Engineer: The site on this lipoprotein from a Flavobacteriales bacterium is mostly helical, with methionines, leucines and aromatic rings lying among lysines and small polar groups. How does a nanobody cover the greasy parts without stranding the polar ones?

The target sequence: MKLLKTLCMLVILLTACNNIGTKKLTPYDAAQQACECMKLSKDSSEDGVQSFKDCNTKTTDMISEYKDDPEWMGKWREELMKILKDCMSE

The starting nanobody: QVQLVESGGGLVRPGGSLRLSCAASGSNIRFVVMGWYRQAPGKQRELVARIILDGSTNYADSVKGRFTISRDNAKNAVYLQMNSLKPEDTAVYYCNAISILGGPQQYWGQGTQVTVSS

The predicted pose of the binder on its target:
């Protein structure tokens, strides 16, 4: 179980790195990433708080190259707002 | 960037009520998830109530029906109305904000003490 979870996490990271290197990040994809992070916000434990912070840092790094593109940033926020209730209710 | 100032804490008898306020500055709270957390001595900080951008809310099971979170966009403030208070509600209450104007960023207030005691 531990090894399988670790392998799946590694595969996901490698796929994400390859996709980032070969295609442009969309506002929709960045909103999905932010949503996954928001699911971590319910865990009030010390580890949960740190995981949420680390996840948000990852999201910030991913969108940082678009920080001076107000249309892209606006679309990112719009996409996130559409799904945020569901991300944070679970 | 976002600054949060809590007020309204104090000492109250069981069954009493308090209203906590959190004034936000540095961002329009329309674009911020606002919430209240609490931490009792020797316990982990826990989510009490949260209000998201569309006005929908979430509550911890232990406070449902007794606590109400609300937002006043004109005053850039969020409130926690606490009714039917119990000794187990004794804690430091923290205002929390998650801004999504840029990358997601979390902010905390300094906290306000609530003590429910006979």
């Amino acid at each position: 179980m531990k090894l399988l979870k670790t392998l799946c996490m590694l595969v996901i990271l490698l796929t994400a790195c390859n996709n980032i290197g070969t295609k442009k990040l969309t506002p929709y994809d960045a909103a999905q990433q932010a949503c996954e992070c928001m699911k971590l916000s319910k865990d009030s434990s010390e580890d949960g708080v740190q995981s949420f912070k680390d996840c948000n840092t990852k999201t910030t790094d991913m969108i940082s190259e678009y920080k001076d593109d107000p249309e892209w940033m606006g679309k990112w926020r719009e996409e996130l707002m559409k799904i945020l209730k569901d991300c944070m209710s679970e | 960037q976002v600054q949060l100032v809590e007020s309204g804490g104090g000492l109250v008898r069981p069954g009493g009520s308090l209203r906590l306020s959190c004034a936000a500055s540095g961002s329009n709270i329309r674009f911020v998830v606002m919430g209240w957390y609490r931490q009792a001595p020797g316990k982990q900080r826990e989510l009490v109530a949260r209000i998201i951008l569309d006005g929908s809310t979430n509550y911890a099971d232990s406070v449902k029906g007794r606590f109400t979170i609300s937002r006043d966009n004109a005053k850039n403030a969020v409130y926690l109305q606490m009714n039917s208070l119990k000794p187990e509600d004794t804690a430091v209450y923290y205002c929390n904000a998650i801004s999504i104007l840029g990358g997601p960023q979390q902010y905390w207030g300094q906290g306000t003490q609530v003590t429910v005691s006979s």

Analyst: Every structure and binding effect here is computed, and none is measured. Numbering runs sequentially along each chain, with no antibody scheme.

At the start, the binder's CDR3 lies against target Met38, Phe52, Asn56 and Trp76, while CDR2 meets Met81, Leu84, Lys85 and Met88. This sequence is the first template, meaning the best design so far, on which each substitution is made.

Engineer: What comes of tyrosine in place of Ile100 with serine in place of Gly103, both in CDR3?

Analyst: The pair is predicted to impair binding. Tyr100 keeps isoleucine's contacts with target Trp76 and Leu80, reaches Met38 and hydrogen-bonds to Asn56, while Ser103 settles against Thr60. However, binder Ile98 loses Met38 and binder Gln44 loses Ser45. The new contacts may come at the expense of existing ones, though neither substitution can be blamed alone.

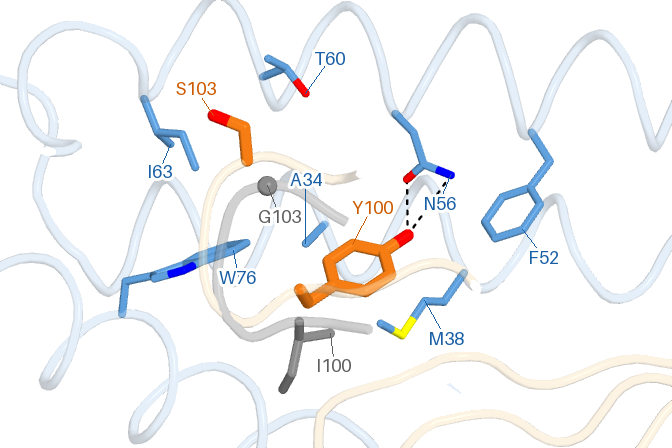
Tyrosine in place of Ile100 and serine in place of Gly103 near target Met38, Asn56, Thr60 and Trp76, with old side chains gray, new ones orange and target residues blue. Only one of the repeated predictions is pictured each time, with dashes for its possible hydrogen bonds; the text follows the consensus of the predictions, so the two can differ.

Engineer: And isoleucine in place of Pro104, in the same loop?

Analyst: The modelled interaction gets stronger, and this becomes the template. Proline touches target Met38, Asn56, Thr59 and Trp76. Isoleucine gives up Trp76, reaches Ala34 and makes a backbone hydrogen bond to Thr60. Unlike proline, it has a backbone NH to donate, and its branched hydrocarbon plausibly suits the nonpolar Ala34 and Met38.

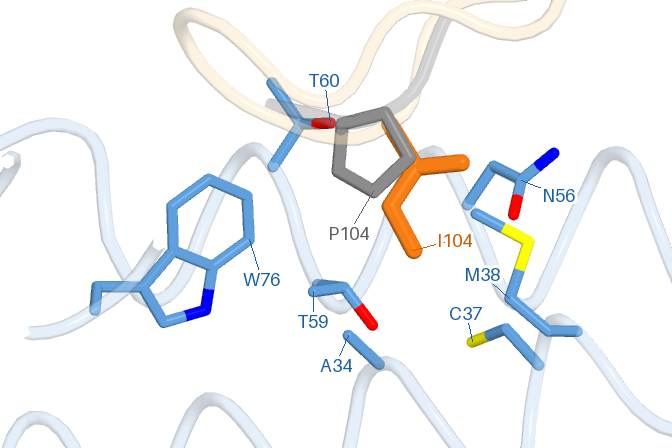
Isoleucine in place of Pro104, with target Ala34, Met38, Asn56, Thr59, Thr60 and Trp76.

Engineer: What about histidine in place of that new Ile104?

Analyst: It is expected to hurt badly. Histidine still meets target Ala34, Met38 and Asn56, but loses Thr59 and the bond to Thr60. Binder Leu101 also loses its backbone hydrogen bond to Arg77. A flat, polar ring probably seats the loop less well, despite some added contacts elsewhere.

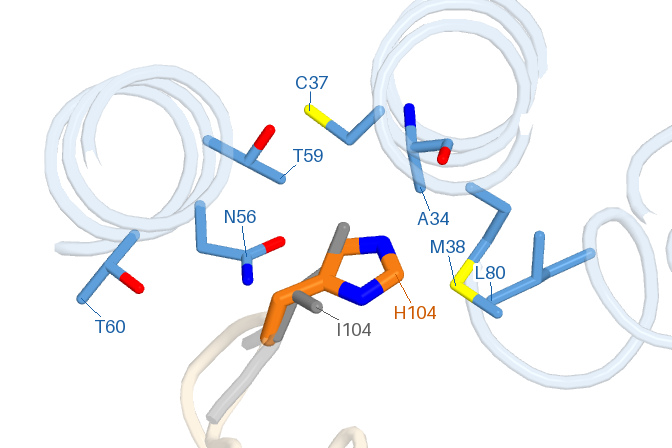
Histidine in place of Ile104, near target Ala34, Met38, Asn56, Thr59 and Thr60.

Engineer: Suppose asparagine goes in place of Ile52 in CDR2, and threonine in place of Ile98 in CDR3.

Analyst: That is a far poorer predicted binder, with no reliable placement on the target. In the template, Ile52 rests against target Lys85, and Ile98 against Met38 and Phe52. Making both more polar may weaken two greasy contacts at once, but their shares can't be separated.

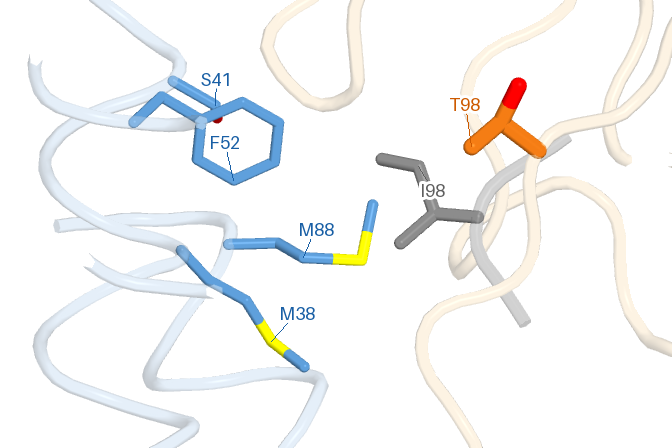
Threonine in place of Ile98, with target Met38, Ser41, Phe52 and Met88.

Engineer: How does threonine in place of Ile52 fare alone?

Analyst: It is predicted to be damaging. The contact with target Lys85 disappears, and threonine only grazes Met88. Lysine has a hydrocarbon stem beneath its charged tip, and a shorter side chain bearing a hydroxyl probably covers it less well.

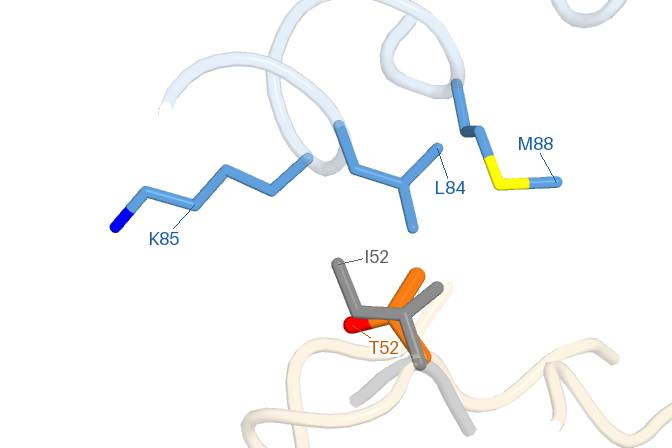
Threonine in place of Ile52, beside target Leu84, Lys85 and Met88.

Engineer: Take tyrosine in place of Asn58 in CDR2, together with arginine in place of Ile104.

Analyst: The modelled interaction gets much weaker, and no trustworthy arrangement of the complex emerges. Asn58 has no stable target contact in the template, whereas Ile104 sits against Ala34 and Met38. A long, charged arginine there is the natural suspect, although tyrosine could contribute.

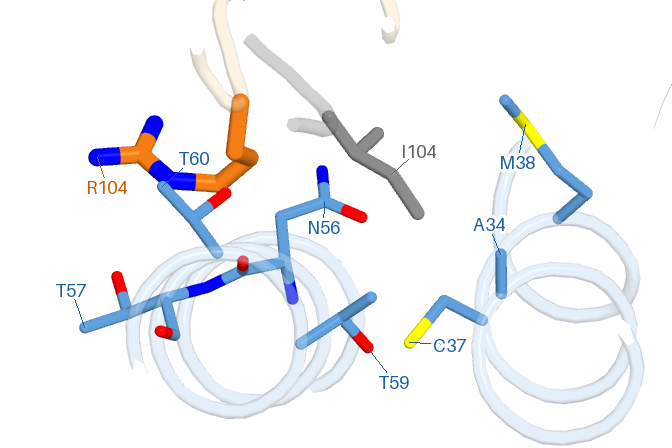
Arginine in place of Ile104, laid onto the template's pose near target Ala34, Met38, Asn56 and Thr60.

Engineer: What does glycine in place of Asp54 do in CDR2?

Analyst: It is expected to help, and it is carried into the template. Aspartate only brushes target Lys85, and glycine makes no lasting contact. Binder Val32 gains Met81 and Leu84, but Ile52 loses Lys85, and binder Arg50 comes near the like-charged Lys42. These mixed changes don't clearly explain the result. Glycine may let the loop turn more comfortably.

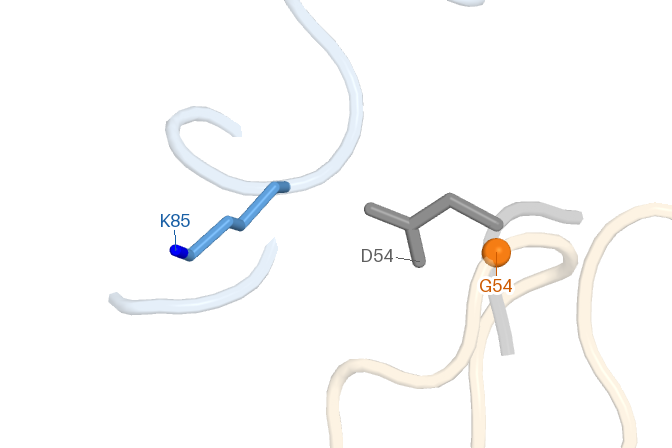
Glycine in place of Asp54, near target Lys85.

Engineer: How about methionine in place of Ile104?

Analyst: This design is a poorer predicted binder. Methionine retains isoleucine's contacts, including the bond to target Thr60, and adds Trp76, while binder Ile52 regains Lys85. The contacts therefore don't account for the loss. One possibility is that a flexible, unbranched chain costs more to hold still.

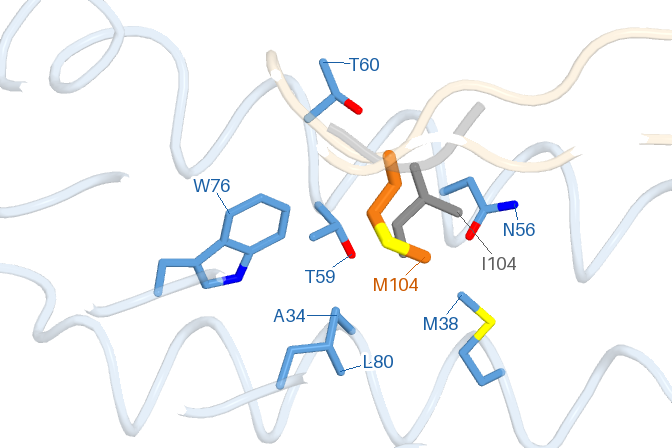
Methionine in place of Ile104, among target Ala34, Met38, Asn56, Thr60 and Trp76.

Engineer: In CDR1, what follows from glutamate in place of Val33?

Analyst: It is predicted to impair binding severely. Valine lies against target Met88, whereas glutamate hardly reaches Met38 and Ser41. Binder Arg50 also loses its hydrogen bond to the Met88 backbone and moves away from Lys42. A carboxylate is costly to strip of water, so it probably suits this methionine-rich surface poorly.

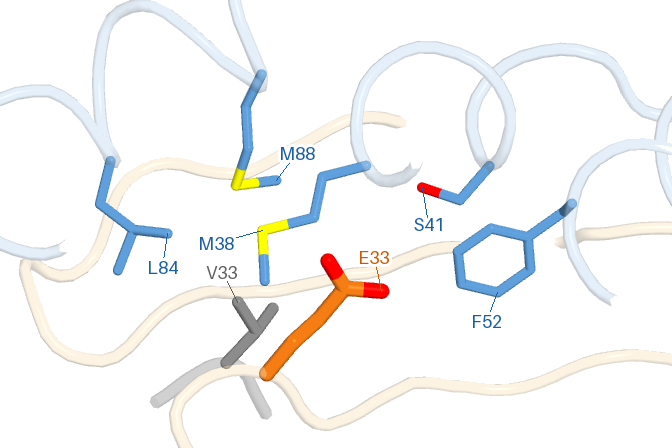
Glutamate in place of Val33, with target Met38, Ser41 and Met88.

Engineer: And alanine in place of Ile104?

Analyst: That is expected to hurt a great deal. Alanine touches only target Asn56, giving up Ala34, Met38, Thr59 and the bond to Thr60. In the binder's framework, Leu47 loses Lys42. A lone methyl group seems too small to fill the space.

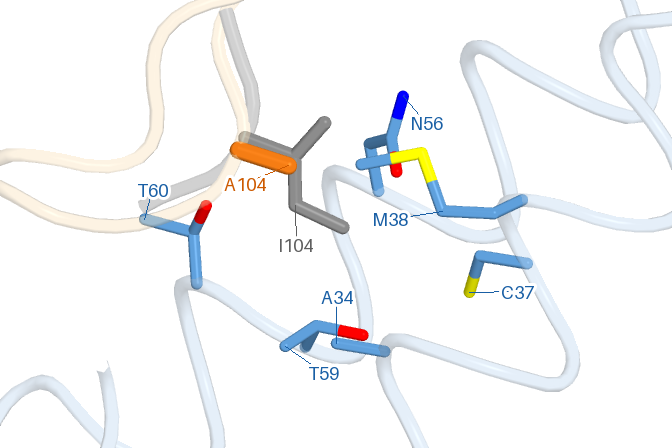
Alanine in place of Ile104, near target Ala34, Met38, Asn56 and Thr60.

Engineer: What about serine in place of Ile104?

Analyst: Serine is predicted to be highly damaging. It too keeps only target Asn56, and the nanobody shifts position. Framework residues Tyr37 and Arg45 lose hydrogen bonds to target Ser41 and Ser44, and binder Val32 leaves Leu84. This suggests that the fit at 104 helps position distant parts of the interface.

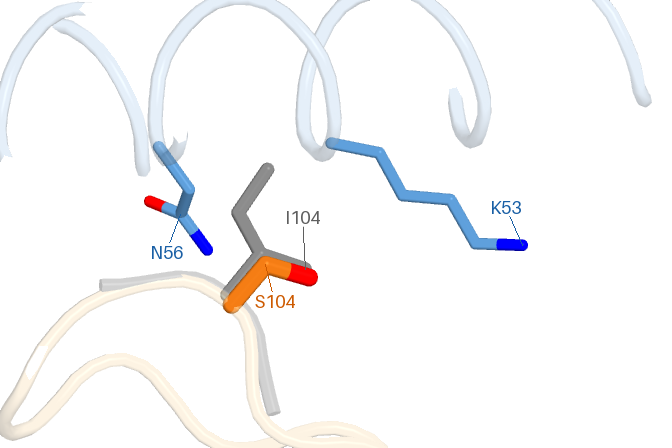
Serine in place of Ile104, with the template laid onto the new pose beside target Lys53 and Asn56.

Engineer: Consider threonine in place of Gly55 in CDR2, with methionine in place of Ile98.

Analyst: Together they are predicted to be advantageous, and both enter the template. Glycine has no regular partner, but Thr55 hydrogen-bonds to target Lys85. Met98 keeps Met38 and Phe52 and extends to Met88, as a longer nonpolar chain can. Binder Leu53 gains Leu84, Ile104 loses Thr59, and Arg50 leaves the like-charged Lys42. Either substitution, or both, could supply the benefit.

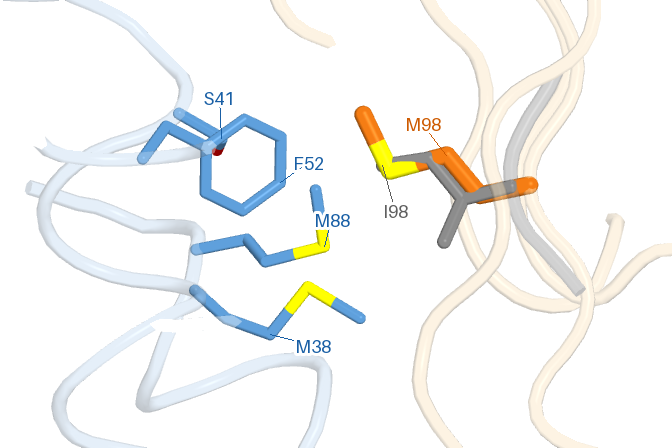
Methionine in place of Ile98, among target Met38, Ser41, Phe52 and Met88.

Engineer: What happens with valine in place of Ile52?

Analyst: It is predicted to be tolerated, with about no change, so the template keeps isoleucine. Ile52 now touches target Leu84, Lys85 and Met88, and valine does the same. Valine is close to threonine in size, so the earlier loss with threonine may reflect polarity, although that was on a different template.

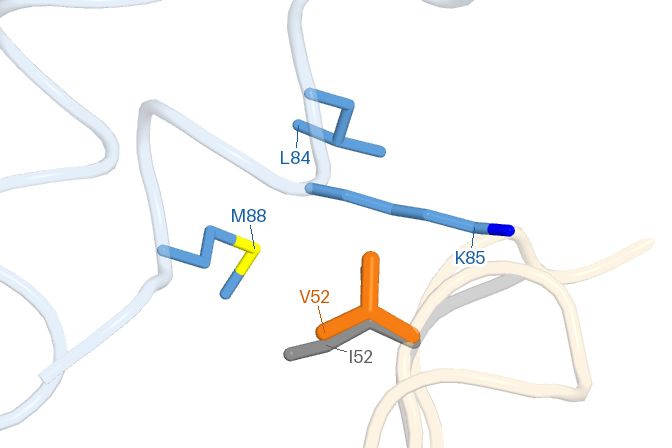
Valine in place of Ile52, against target Leu84, Lys85 and Met88.

Engineer: And valine in place of Ile52 combined with methionine in place of Gln106 in CDR3?

Analyst: The modelled interaction gets weaker. Valine holds the same contacts and is neutral alone, which points to Met106 or the combination. Yet methionine meets target Phe52 just as glutamine does, and binder Ile104 regains Thr59 and its bond to Thr60. The contacts leave this loss unexplained.

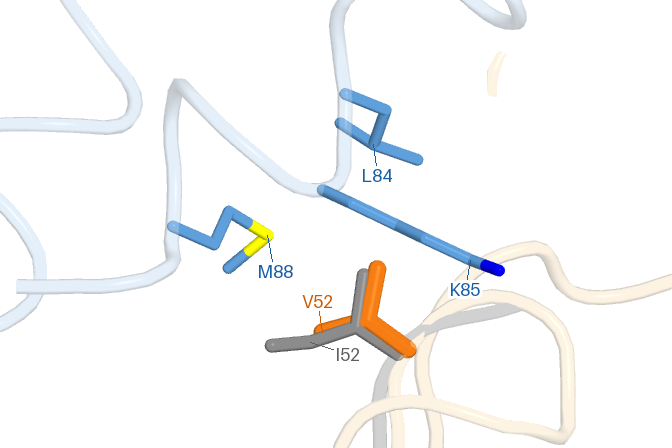
Valine in place of Ile52 in the paired design, with target Leu84, Lys85 and Met88.

Engineer: What is the effect of glycine in place of Ser56 in CDR2?

Analyst: Predicted binding is essentially unchanged, and the template stays. Serine rests against target Lys85, while glycine scarcely meets it. That contact seems dispensable, perhaps because binder Ile52, Leu53 and Thr55 also engage the lysine in the template.

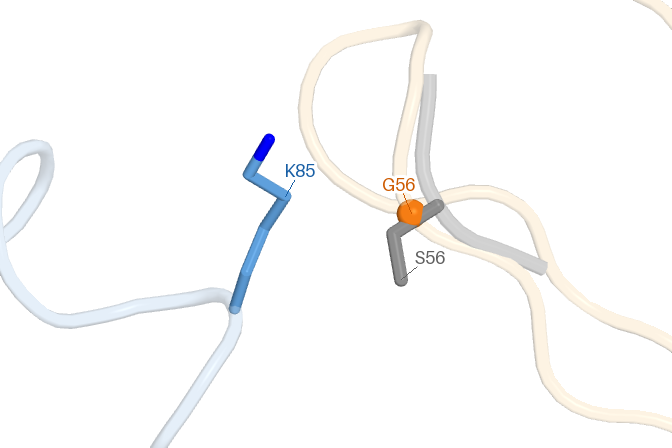
Glycine in place of Ser56, beside target Lys85.

Engineer: How does CDR3 take glycine in place of Leu101 and proline in place of Gln105?

Analyst: The result is a much poorer predicted binder. Gly101 preserves the backbone hydrogen bond to target Arg77. Position 105 stays peripheral, skimming Asn56 instead of Thr60, and binder Ile104 trades its packing against Asn56 for a backbone hydrogen bond. Such modest changes hardly explain the drop. Glycine loosens a backbone and proline constrains it, so either might disturb the loop's preferred shape.

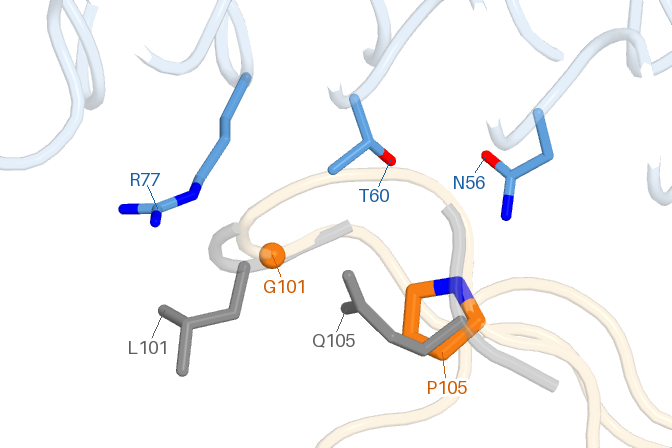
Glycine in place of Leu101 and proline in place of Gln105, near target Asn56, Thr60 and Arg77.

Engineer: Which design comes out best overall?

Analyst: The one carrying glycine in place of Asp54, threonine in place of Gly55, methionine in place of Ile98 and isoleucine in place of Pro104. It is a far better predicted binder than the start, and its interface is modelled with confidence.

Its sequence: QVQLVESGGGLVRPGGSLRLSCAASGSNIRFVVMGWYRQAPGKQRELVARIILGTSTNYADSVKGRFTISRDNAKNAVYLQMNSLKPEDTAVYYCNAMSILGGIQQYWGQGTQVTVSS

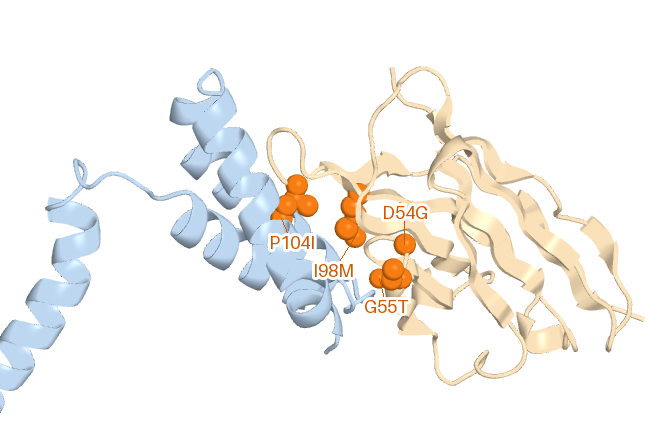
The whole final complex, with the target pale blue, the binder pale orange and the side chains that differ from the start as orange spheres.

Engineer: So what does this target want from a binder?

Analyst: The predictions favor well-fitted nonpolar side chains edged by hydrogen bonds. Binder position 104 prefers isoleucine against target Ala34, Met38 and Asn56. Position 52 takes isoleucine or valine against Leu84, Lys85 and Met88, and Val33 also covers Met88. Methionine at 98, spanning Met38, Phe52 and Met88, is favored together with threonine at 55, which bonds to Lys85. Glycine is preferred to aspartate at 54.

The best design also retains binder Ile100 against target Trp76 and Leu80, Gln106 against Phe52, and hydrogen bonds from Arg50 to Ser41 and Met88 and from the Leu101 backbone to Arg77.

The predictions argue against small or polar side chains at 104, a negative charge at 33, a polar group at 52, and the paired glycine and proline in CDR3. Extra contacts are no guarantee either, since methionine at 104 touches more of the target than isoleucine and is still the poorer predicted choice.